Design review of a minibinder against a GspH domain

A leucine set among arginines, on a helix near the start of the chain, marked the binding site on this target, the general secretion pathway GspH domain-containing protein of an Acidobacteriota bacterium. Neighboring strands and loops completed the surface. Every structure and binding outcome here was computed, and none was measured.

The target sequence: MIAGRRLLRSANLPREIAAQMRYTRQQAMSQRQAFTFQYDNSTKTIRIFDHNNTSCNMTGVEVLSAPGYPNTACTTTVLTMPMATGGGLPASELSYGIPSGISSTTLDDGNTMTALTGSVINITFQPNGTVVDTLGNYAKPAIFLYNNQVPTETAVAISVLGGAGRIKVWRYSASASKYAE

The starting minibinder, 92 residues long: SYLEEKASENIQRIYNLFADMFDQLEDQGYSNGEAEERLLDVYDRVAERRPEVFKAFEDYLENPDQYSEEELEEIVDVNEEFYDVFLDIFNQ

Predicted complex (target, then binder):
């Protein structure tokens, strides 16, 4: 088994996730529509949805909602990216969360791990590039992932500061005993 | 144990080296897929240049809990050597 090749591919994963989040935000702003970045932990798959606000007669800021969001009757899937295809990481090696042995649970930007709703996390970028919760407050979501074969060494987080739409990647640093930018 | 922590820290150094090299290659204009292919080629070349280090590194990653304290002294050195050889090949 070629464990080191999987370690190398694990090192690339947070960059790809952040790039897809940034793409989602950019599309929301340029098209003036809500776009959702979705991580599905059951299939280890990223999806990006265009909400089609104009075609759906939506007139307001779309907020994150309960399971089943986004509204699939009107939305268009613009990207499906399984994180373990083509000889990449096996999906069974990816775990959502913070590995045992790490006590740091809050990132220096104040974000904490977002709880899965069902099997998914939806991060919906508004047309102005912000992320809001169901109450309309700026959201501070974060996706925490690790390779469960090499858990502490591959522990990463990707955070969004909803007010600015700022996306950051963090890697756990054993020497600093925290996730570090 | 102390040696278990050091061996694991060296793996994290290797992981961070890989991440830094993806950054460097993208700054040079590689697409993400091209950068991955380049680094996987470097990885395979460690196996060609230092097959004994490569095998020991791979065996450790596969089963890190199987090692005695005495064996871990060697593993710490193996992980450091893997880092150095990978970096050297990458910079050629």
């Amino acid at each position: 088994m070629i464990a080191g090749r999987r370690l190398l591919r694990s090192a690339n994963l947070p960059r790809e996730i952040a790039a897809q989040m940034r793409y989602t935000r950019q599309q929301a702003m340029s098209q003036r529509q809500a776009f959702t970045f979705q991580y599905d932990n059951s299939t280890k798959t990223i999806r990006i949805f265009d909400h089609n606000n104009t075609s759906c007669n939506m007139t307001g800021v779309e907020v994150l909602s309960a399971p089943g969001y986004p509204n699939t009757a009107c939305t268009t899937t613009v990207l499906t990216m399984p994180m373990a295809t083509g000889g990449g990481l096996p999906a069974s090696e990816l775990s959502y969360g913070i590995p045992s042995g790490i006590s740091s649970t809050t990132l220096d930007d104040g974000n904490t791990m977002t709880a899965l709703t069902g099997s998914v996390i939806n991060i919906t970028f508004q047309p102005n590039g912000t992320v809001v919760d169901t109450l309309g407050n700026y959201a501070k979501p974060a996706i925490f992932l690790y390779n469960n074969q090499v858990p502490t060494e591959t522990a990463v987080a990707i955070s969004v500061l909803g007010g600015a739409g700022r996306i950051k990647v963090w890697r756990y640093s054993a020497s600093a005993s925290k996730y570090a930018e | 144990s102390y040696l278990e922590e050091k061996a694991s820290e060296n793996i994290q150094r290797i992981y961070n080296l890989f991440a830094d090299m993806f950054d460097q290659l993208e700054d040079q204009g590689y697409s993400n897929g091209e950068a991955e292919e380049r680094l996987l080629d470097v990885y395979d070349r460690v196996a060609e240049r230092r097959p004994e280090v490569f095998k020991a590194f791979e065996d450790y990653l596969e089963n890190p809990d199987q090692y005695s304290e005495e064996e871990l002294e060697e593993i710490v050195d193996v992980n450091e050597e893997f880092y150095d050889v990978f970096l050297d090949i990458f910079n050629q």

That leucine, target L8, was surrounded in the starting model by binder F18, F22, L39 and L40. The binder's first helix ran from target E153 to R15, its second faced target R5 and R9, and its third met the target's first few residues. Each variant was made from the best design so far, called the baseline.

With the starting design as the baseline, Y43F and L61K together left predicted affinity about where it was. On the second helix, phenylalanine lay against target G4 and R5 as tyrosine had, suggesting that the hydroxyl was dispensable. On the third, binder L61 had rested on target A3, whereas lysine only grazed target Q149. Binder I11 and I14 gained contact with target L7, and binder D20 formed a salt bridge with target R171. Neither mutation was kept.

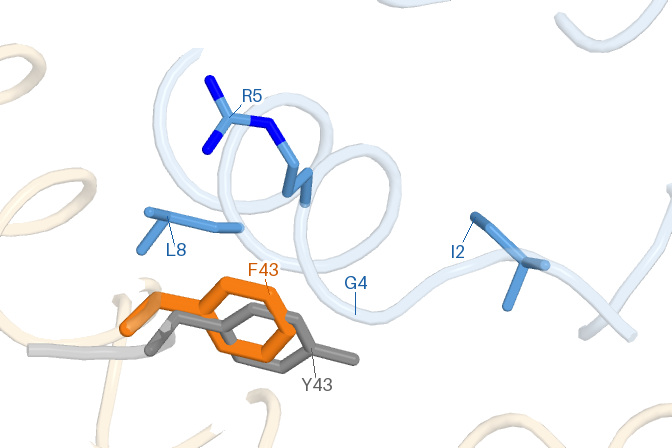
Y43F beside target G4, R5 and L8, with the old side chain in gray, the new one in orange and target residues in blue. Throughout, dashed lines are the polar contacts of just the one model drawn; only those that persist from model to model count as bonds in the text.

Q12Y, on the first helix, worsened predicted binding. Glutamine had hydrogen-bonded to the backbone of target T152, Y172 and A174. Tyrosine instead leaned against target R171, Y172 and S173, and binder S8 lost its hydrogen bond to target E153. The ring may have been too bulky for the space the amide occupied.

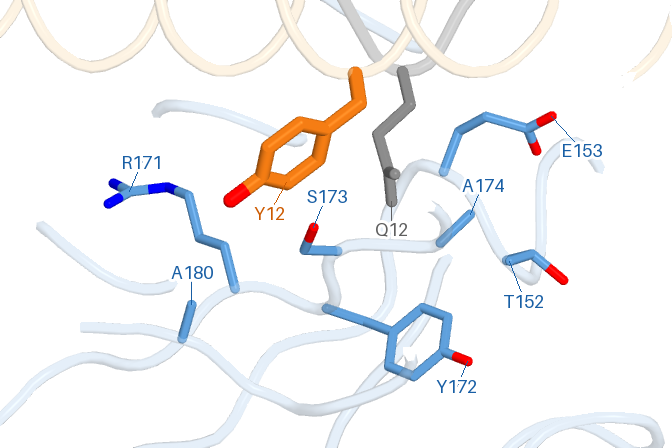
Q12Y among target T152, E153 and R171 to A174.

For Q12I, the computed verdict was unfavorable. Isoleucine touched target V150 and E153, but its side chain had no polar group to offer the backbone there. New contacts from binder F22 to target A11 and from binder E36 to target N12 apparently did not compensate, and Q12 stayed.

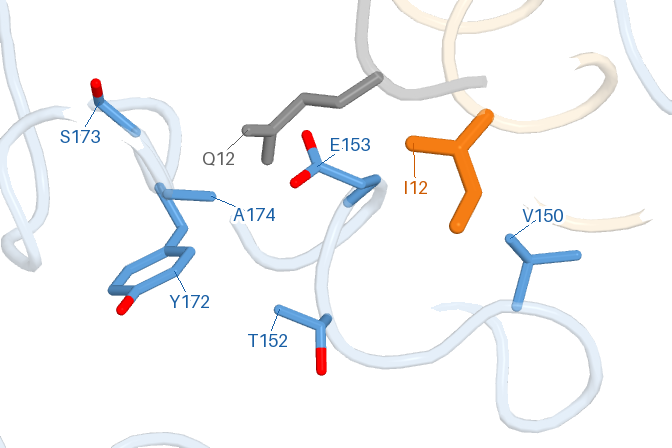
Q12I near target V150, T152, E153, Y172 and A174.

Against the same baseline, E36N kept predicted affinity about level. This second-helix glutamate had formed a salt bridge with target R9, while the shorter, neutral asparagine scarcely reached target L8 and R9. The bridge seemed to contribute little on balance, and the mutation was not adopted.

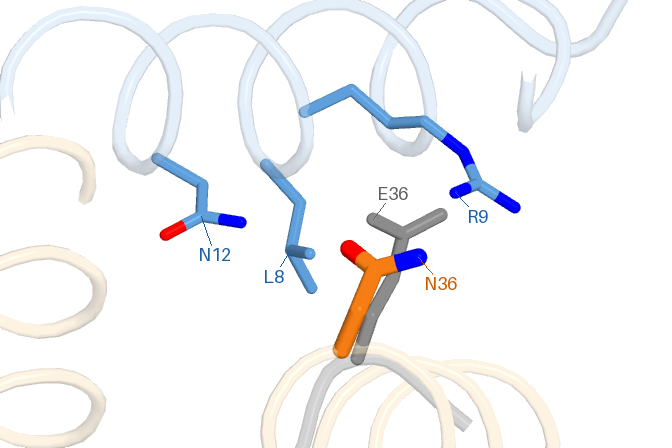
E36N facing target L8, R9 and N12.

Pairing E36K with L40P weakened modelled binding. Lysine turned from target R9 toward E16 and the region around target T85, G86 and G88. Proline gave up the leucine's contact with target L8 and only brushed R5, and binder Q12 lost its hydrogen bond to target T152. Proline also tends to disrupt helices, but neither mutation was tested alone, so the cause remained uncertain.

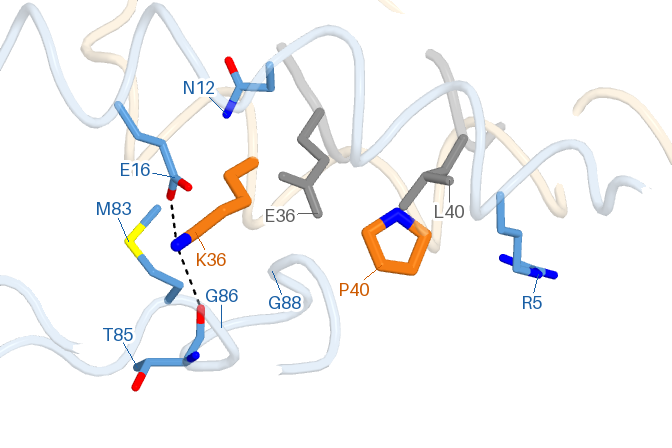
E36K and L40P with target R5, E16, T85, G86 and G88.

For F22M, the predicted verdict was favorable. Methionine, on the first helix, retained the phenylalanine's contacts with target L8 and N12 and also reached R15. Binder N16 gained a hydrogen bond and D20 a salt bridge to target R171, while binder E36 hydrogen-bonded to target N12. A flexible hydrophobic chain may have let the helices settle together better than a rigid ring did. This variant became the baseline.

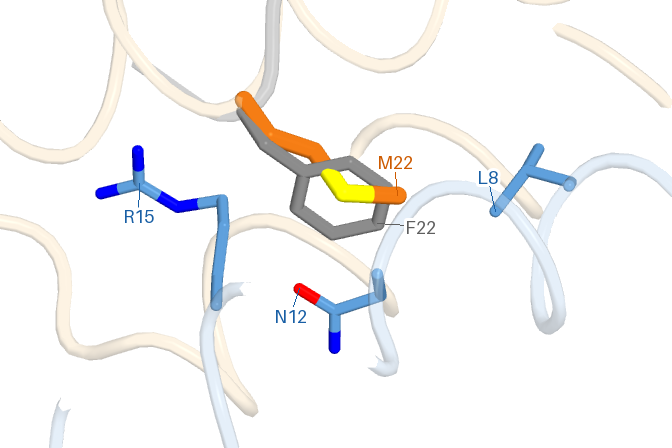
F22M against target L8, N12 and R15.

With the F22M design as the baseline, D23Q left expected affinity essentially unchanged. Aspartate's salt bridge from the first helix to target R15 became a simple contact, and binder E36 lost its hydrogen bond to target N12. Binder E26 may have supplied enough negative charge for that arginine. D23 was retained.

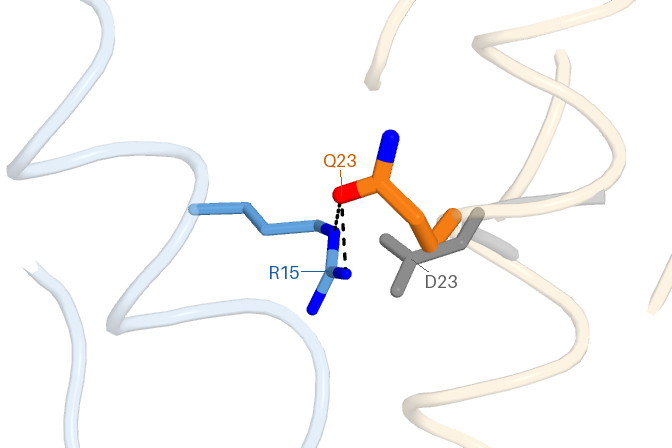
D23Q next to target R15.

A19N, also on the first helix, made predicted binding worse. Alanine had sat against target R171, and asparagine kept that contact while adding hydrogen bonds to target R15 and R171. However, binder Y15 and N16 both lost their hold on R171. The larger side chain may have displaced useful interactions, and hydrogen bonds at an interface do not always repay the cost of shedding water.

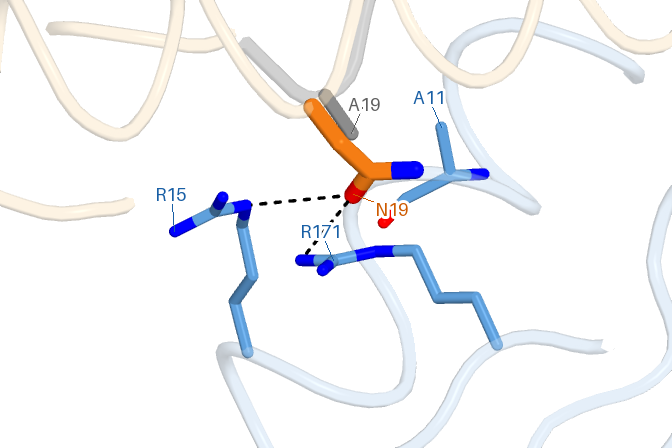
A19N among target A11, R15 and R171.

On I11Y, the computed verdict was strongly unfavorable. The first-helix isoleucine had touched target E153. Tyrosine kept that contact and added target L7 and V150, and binder I14 also reached L7. The contacts did not explain so large a loss, although crowding by the ring was one possibility.

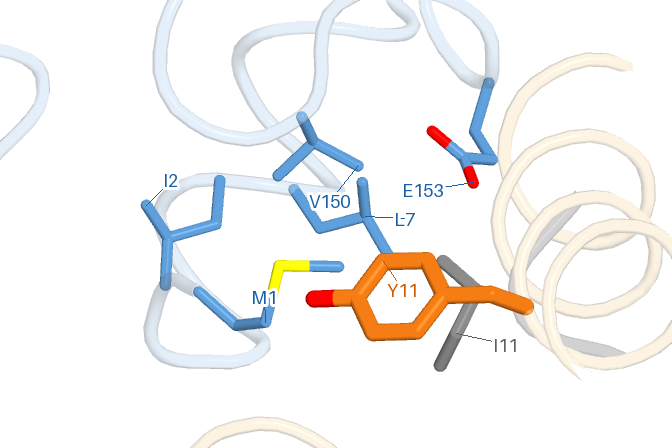
I11Y near target L7, V150 and E153.

Relative to the baseline, F54V with P64R raised predicted affinity. Binder position 54, on the third helix, had no lasting contact with the target before or after. The loop proline had none either, but arginine in its place formed a salt bridge with target E153. Binder Y43 gained contact with target L8 and binder E36 with target N12, although hydrogen bonds to the backbone of target A3 and G4 disappeared. The new charge pair was a plausible cause, but a change within the binder from F54V could also have mattered. Both mutations joined F22M in the baseline.

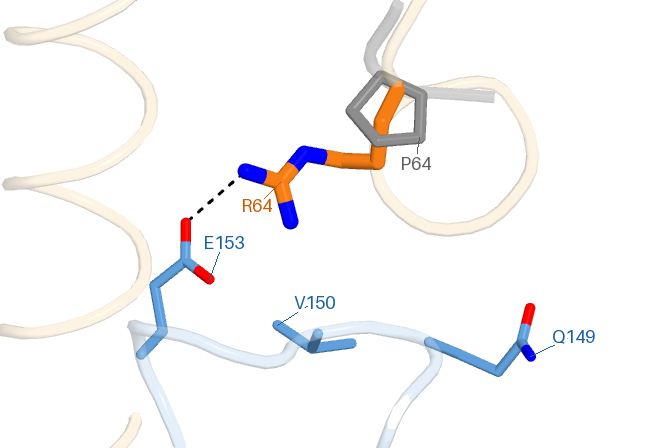
P64R with target Q149, V150 and E153.

Combining Q12N and Y43D worsened modelled binding. Asparagine still hydrogen-bonded to the target backbone, now at E153, Y172 and A174. Aspartate, however, hardly reached target R5, where tyrosine had covered G4, R5 and L8. The bridge from binder D20 to target R171 also went. Losing the ring was a likely contributor, though the pair did not isolate it.

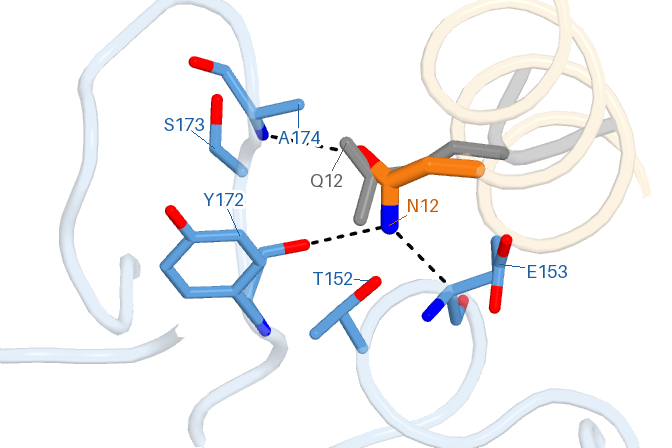
Q12N beside target T152, E153, Y172 and A174.

For I11Y together with A19R, the predicted verdict was heavily unfavorable. Tyrosine touched target E153 as isoleucine had. Arginine, replacing the small alanine, put positive charge against target R171, which lost its salt bridge to binder D20. Repulsion was plausible, but I11Y alone had already caused a large predicted loss on an earlier baseline, so the cost of A19R was unknown.

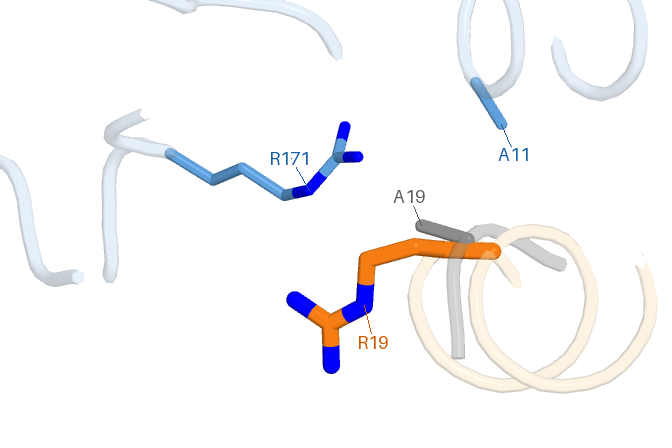
A19R near target A11 and R171.

Compared with the baseline, D20N held predicted affinity about steady. The neutral amide gave up the salt bridge to target R171 and found no stable partner, while binder Y15 gained a hydrogen bond to that arginine. Either the bridge was worth little or the new bond offset its loss. D20 stayed.

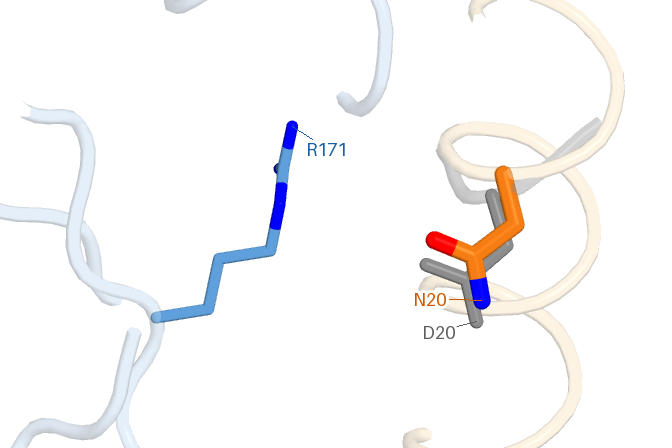
D20N with target R171.

Y15S reduced expected binding. From the middle of the first helix, tyrosine had spanned target L7, S10 and A11 on one side and T154, V156 and R171 on the other. Serine reached only L7, presumably leaving much of this partly hydrophobic surface uncovered.

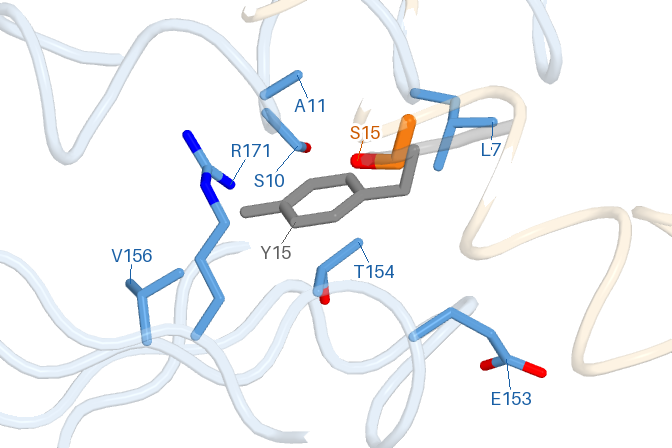
Y15S among target L7, S10, A11, T154, V156 and R171.

For L39I with Y43E, the computed verdict was strongly unfavorable. Isoleucine preserved the second helix's contact with target L8, but glutamate kept only target G4, losing the tyrosine's contacts with R5 and L8. Binder Y15 also slipped from target V156, and binder M22 from target N12. The result was consistent with an acid being a poor substitute for the ring at binder position 43, though L39I could have contributed.

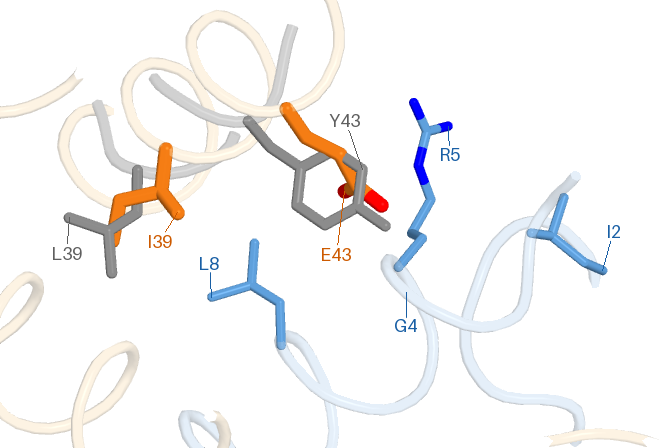
Y43E and L39I with target I2, G4, R5 and L8.

Against the baseline, Y15D lowered predicted affinity sharply. Aspartate touched target L7 and formed a salt bridge with R171, but abandoned the rest of the tyrosine's footprint. Binder E36 also lost target N12, and binder Y43 lost target L8. The drop exceeded that for serine, perhaps because a charge on this surface added a penalty to the loss of the ring.

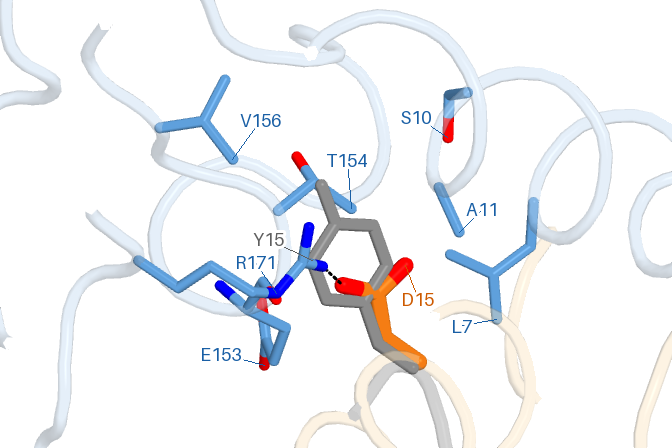
Y15D among target L7, S10, A11, T154, V156 and R171.

Q12T left modelled binding much as it was. Threonine only skimmed target E153 and Y172, without the glutamine's backbone hydrogen bonds, while binder Y15 gained a hydrogen bond to the backbone of target S10. Loss of those glutamine bonds therefore could not by itself explain Q12Y and Q12I. A small, neutral polar residue may simply have been easier to accommodate. The baseline was unchanged.

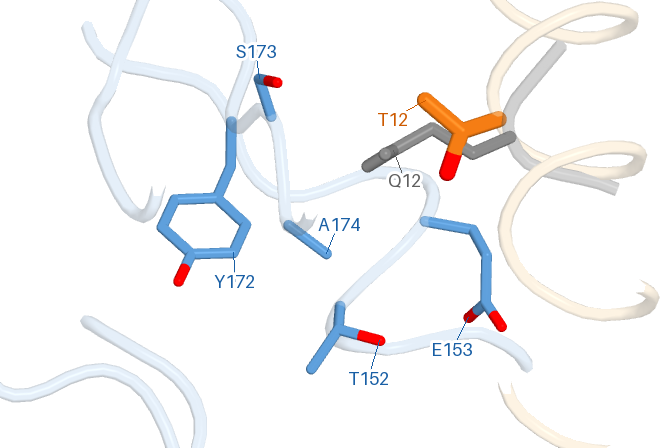
Q12T near target T152, E153, Y172 and A174.

For Q12D, the predicted verdict was unfavorable. Aspartate traded the backbone hydrogen bonds for a salt bridge to target R171, while binder D20 lost its own bridge there and binder Y15 lost target V156. The new charge may have drawn the arginine from its former partner or sat poorly near target E153.

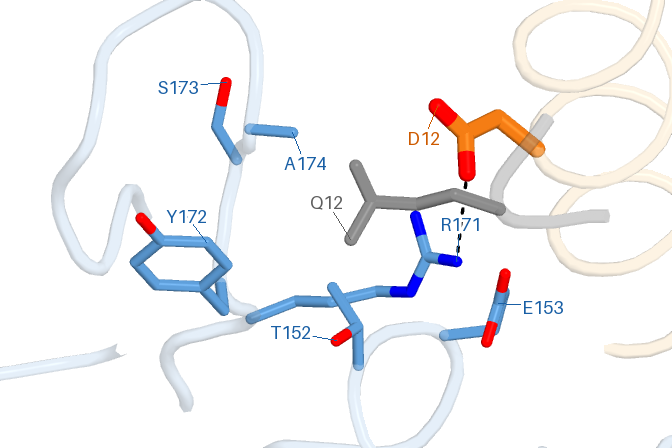
Q12D with target T152, E153 and R171 to A174.

The best design carried F22M, F54V and P64R. It was predicted to bind far better than the start, and its interface was modelled with confidence.

The final sequence: SYLEEKASENIQRIYNLFADMMDQLEDQGYSNGEAEERLLDVYDRVAERRPEVVKAFEDYLENRDQYSEEELEEIVDVNEEFYDVFLDIFNQ

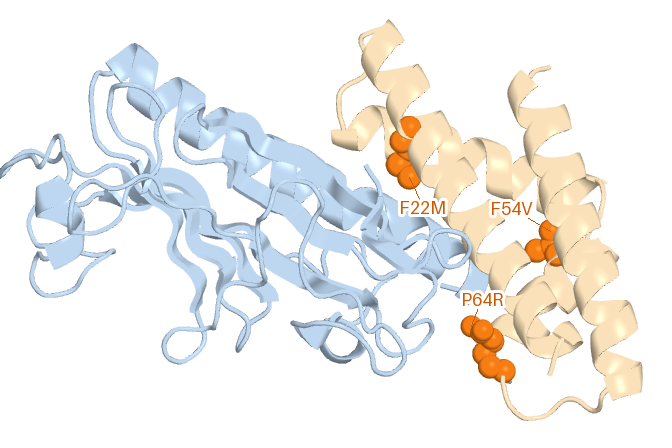
The final complex, with the target in pale blue, the binder in pale orange and the side chains changed from the start as orange spheres.

The predictions favored a binder that covered target L7, L8 and A11 with hydrophobic side chains. Binder Y15 spanned the helix and the neighboring strands, and neither serine nor aspartate could replace it. Around target L8, they preferred methionine to phenylalanine at binder position 22, alongside F18, L39, L40 and an aromatic ring at 43, although the evidence at 39, 40 and 43 came from paired mutations and F18 was never varied. Near target E153, they favored isoleucine over tyrosine at binder position 11, a neutral polar glutamine or threonine at 12, and arginine at 64 in company with valine at 54.

The salt bridges from binder D20, D23 and E36 could each be given up for a neutral amide at little predicted cost, whereas binder position 19 did best as a small alanine. The predictions argued most strongly against tyrosine at binder position 11 and aspartate at 15, and also against tyrosine, isoleucine or aspartate at 12. On paired evidence only, they discouraged an acid at 43 and the combination of lysine at 36 with proline at 40.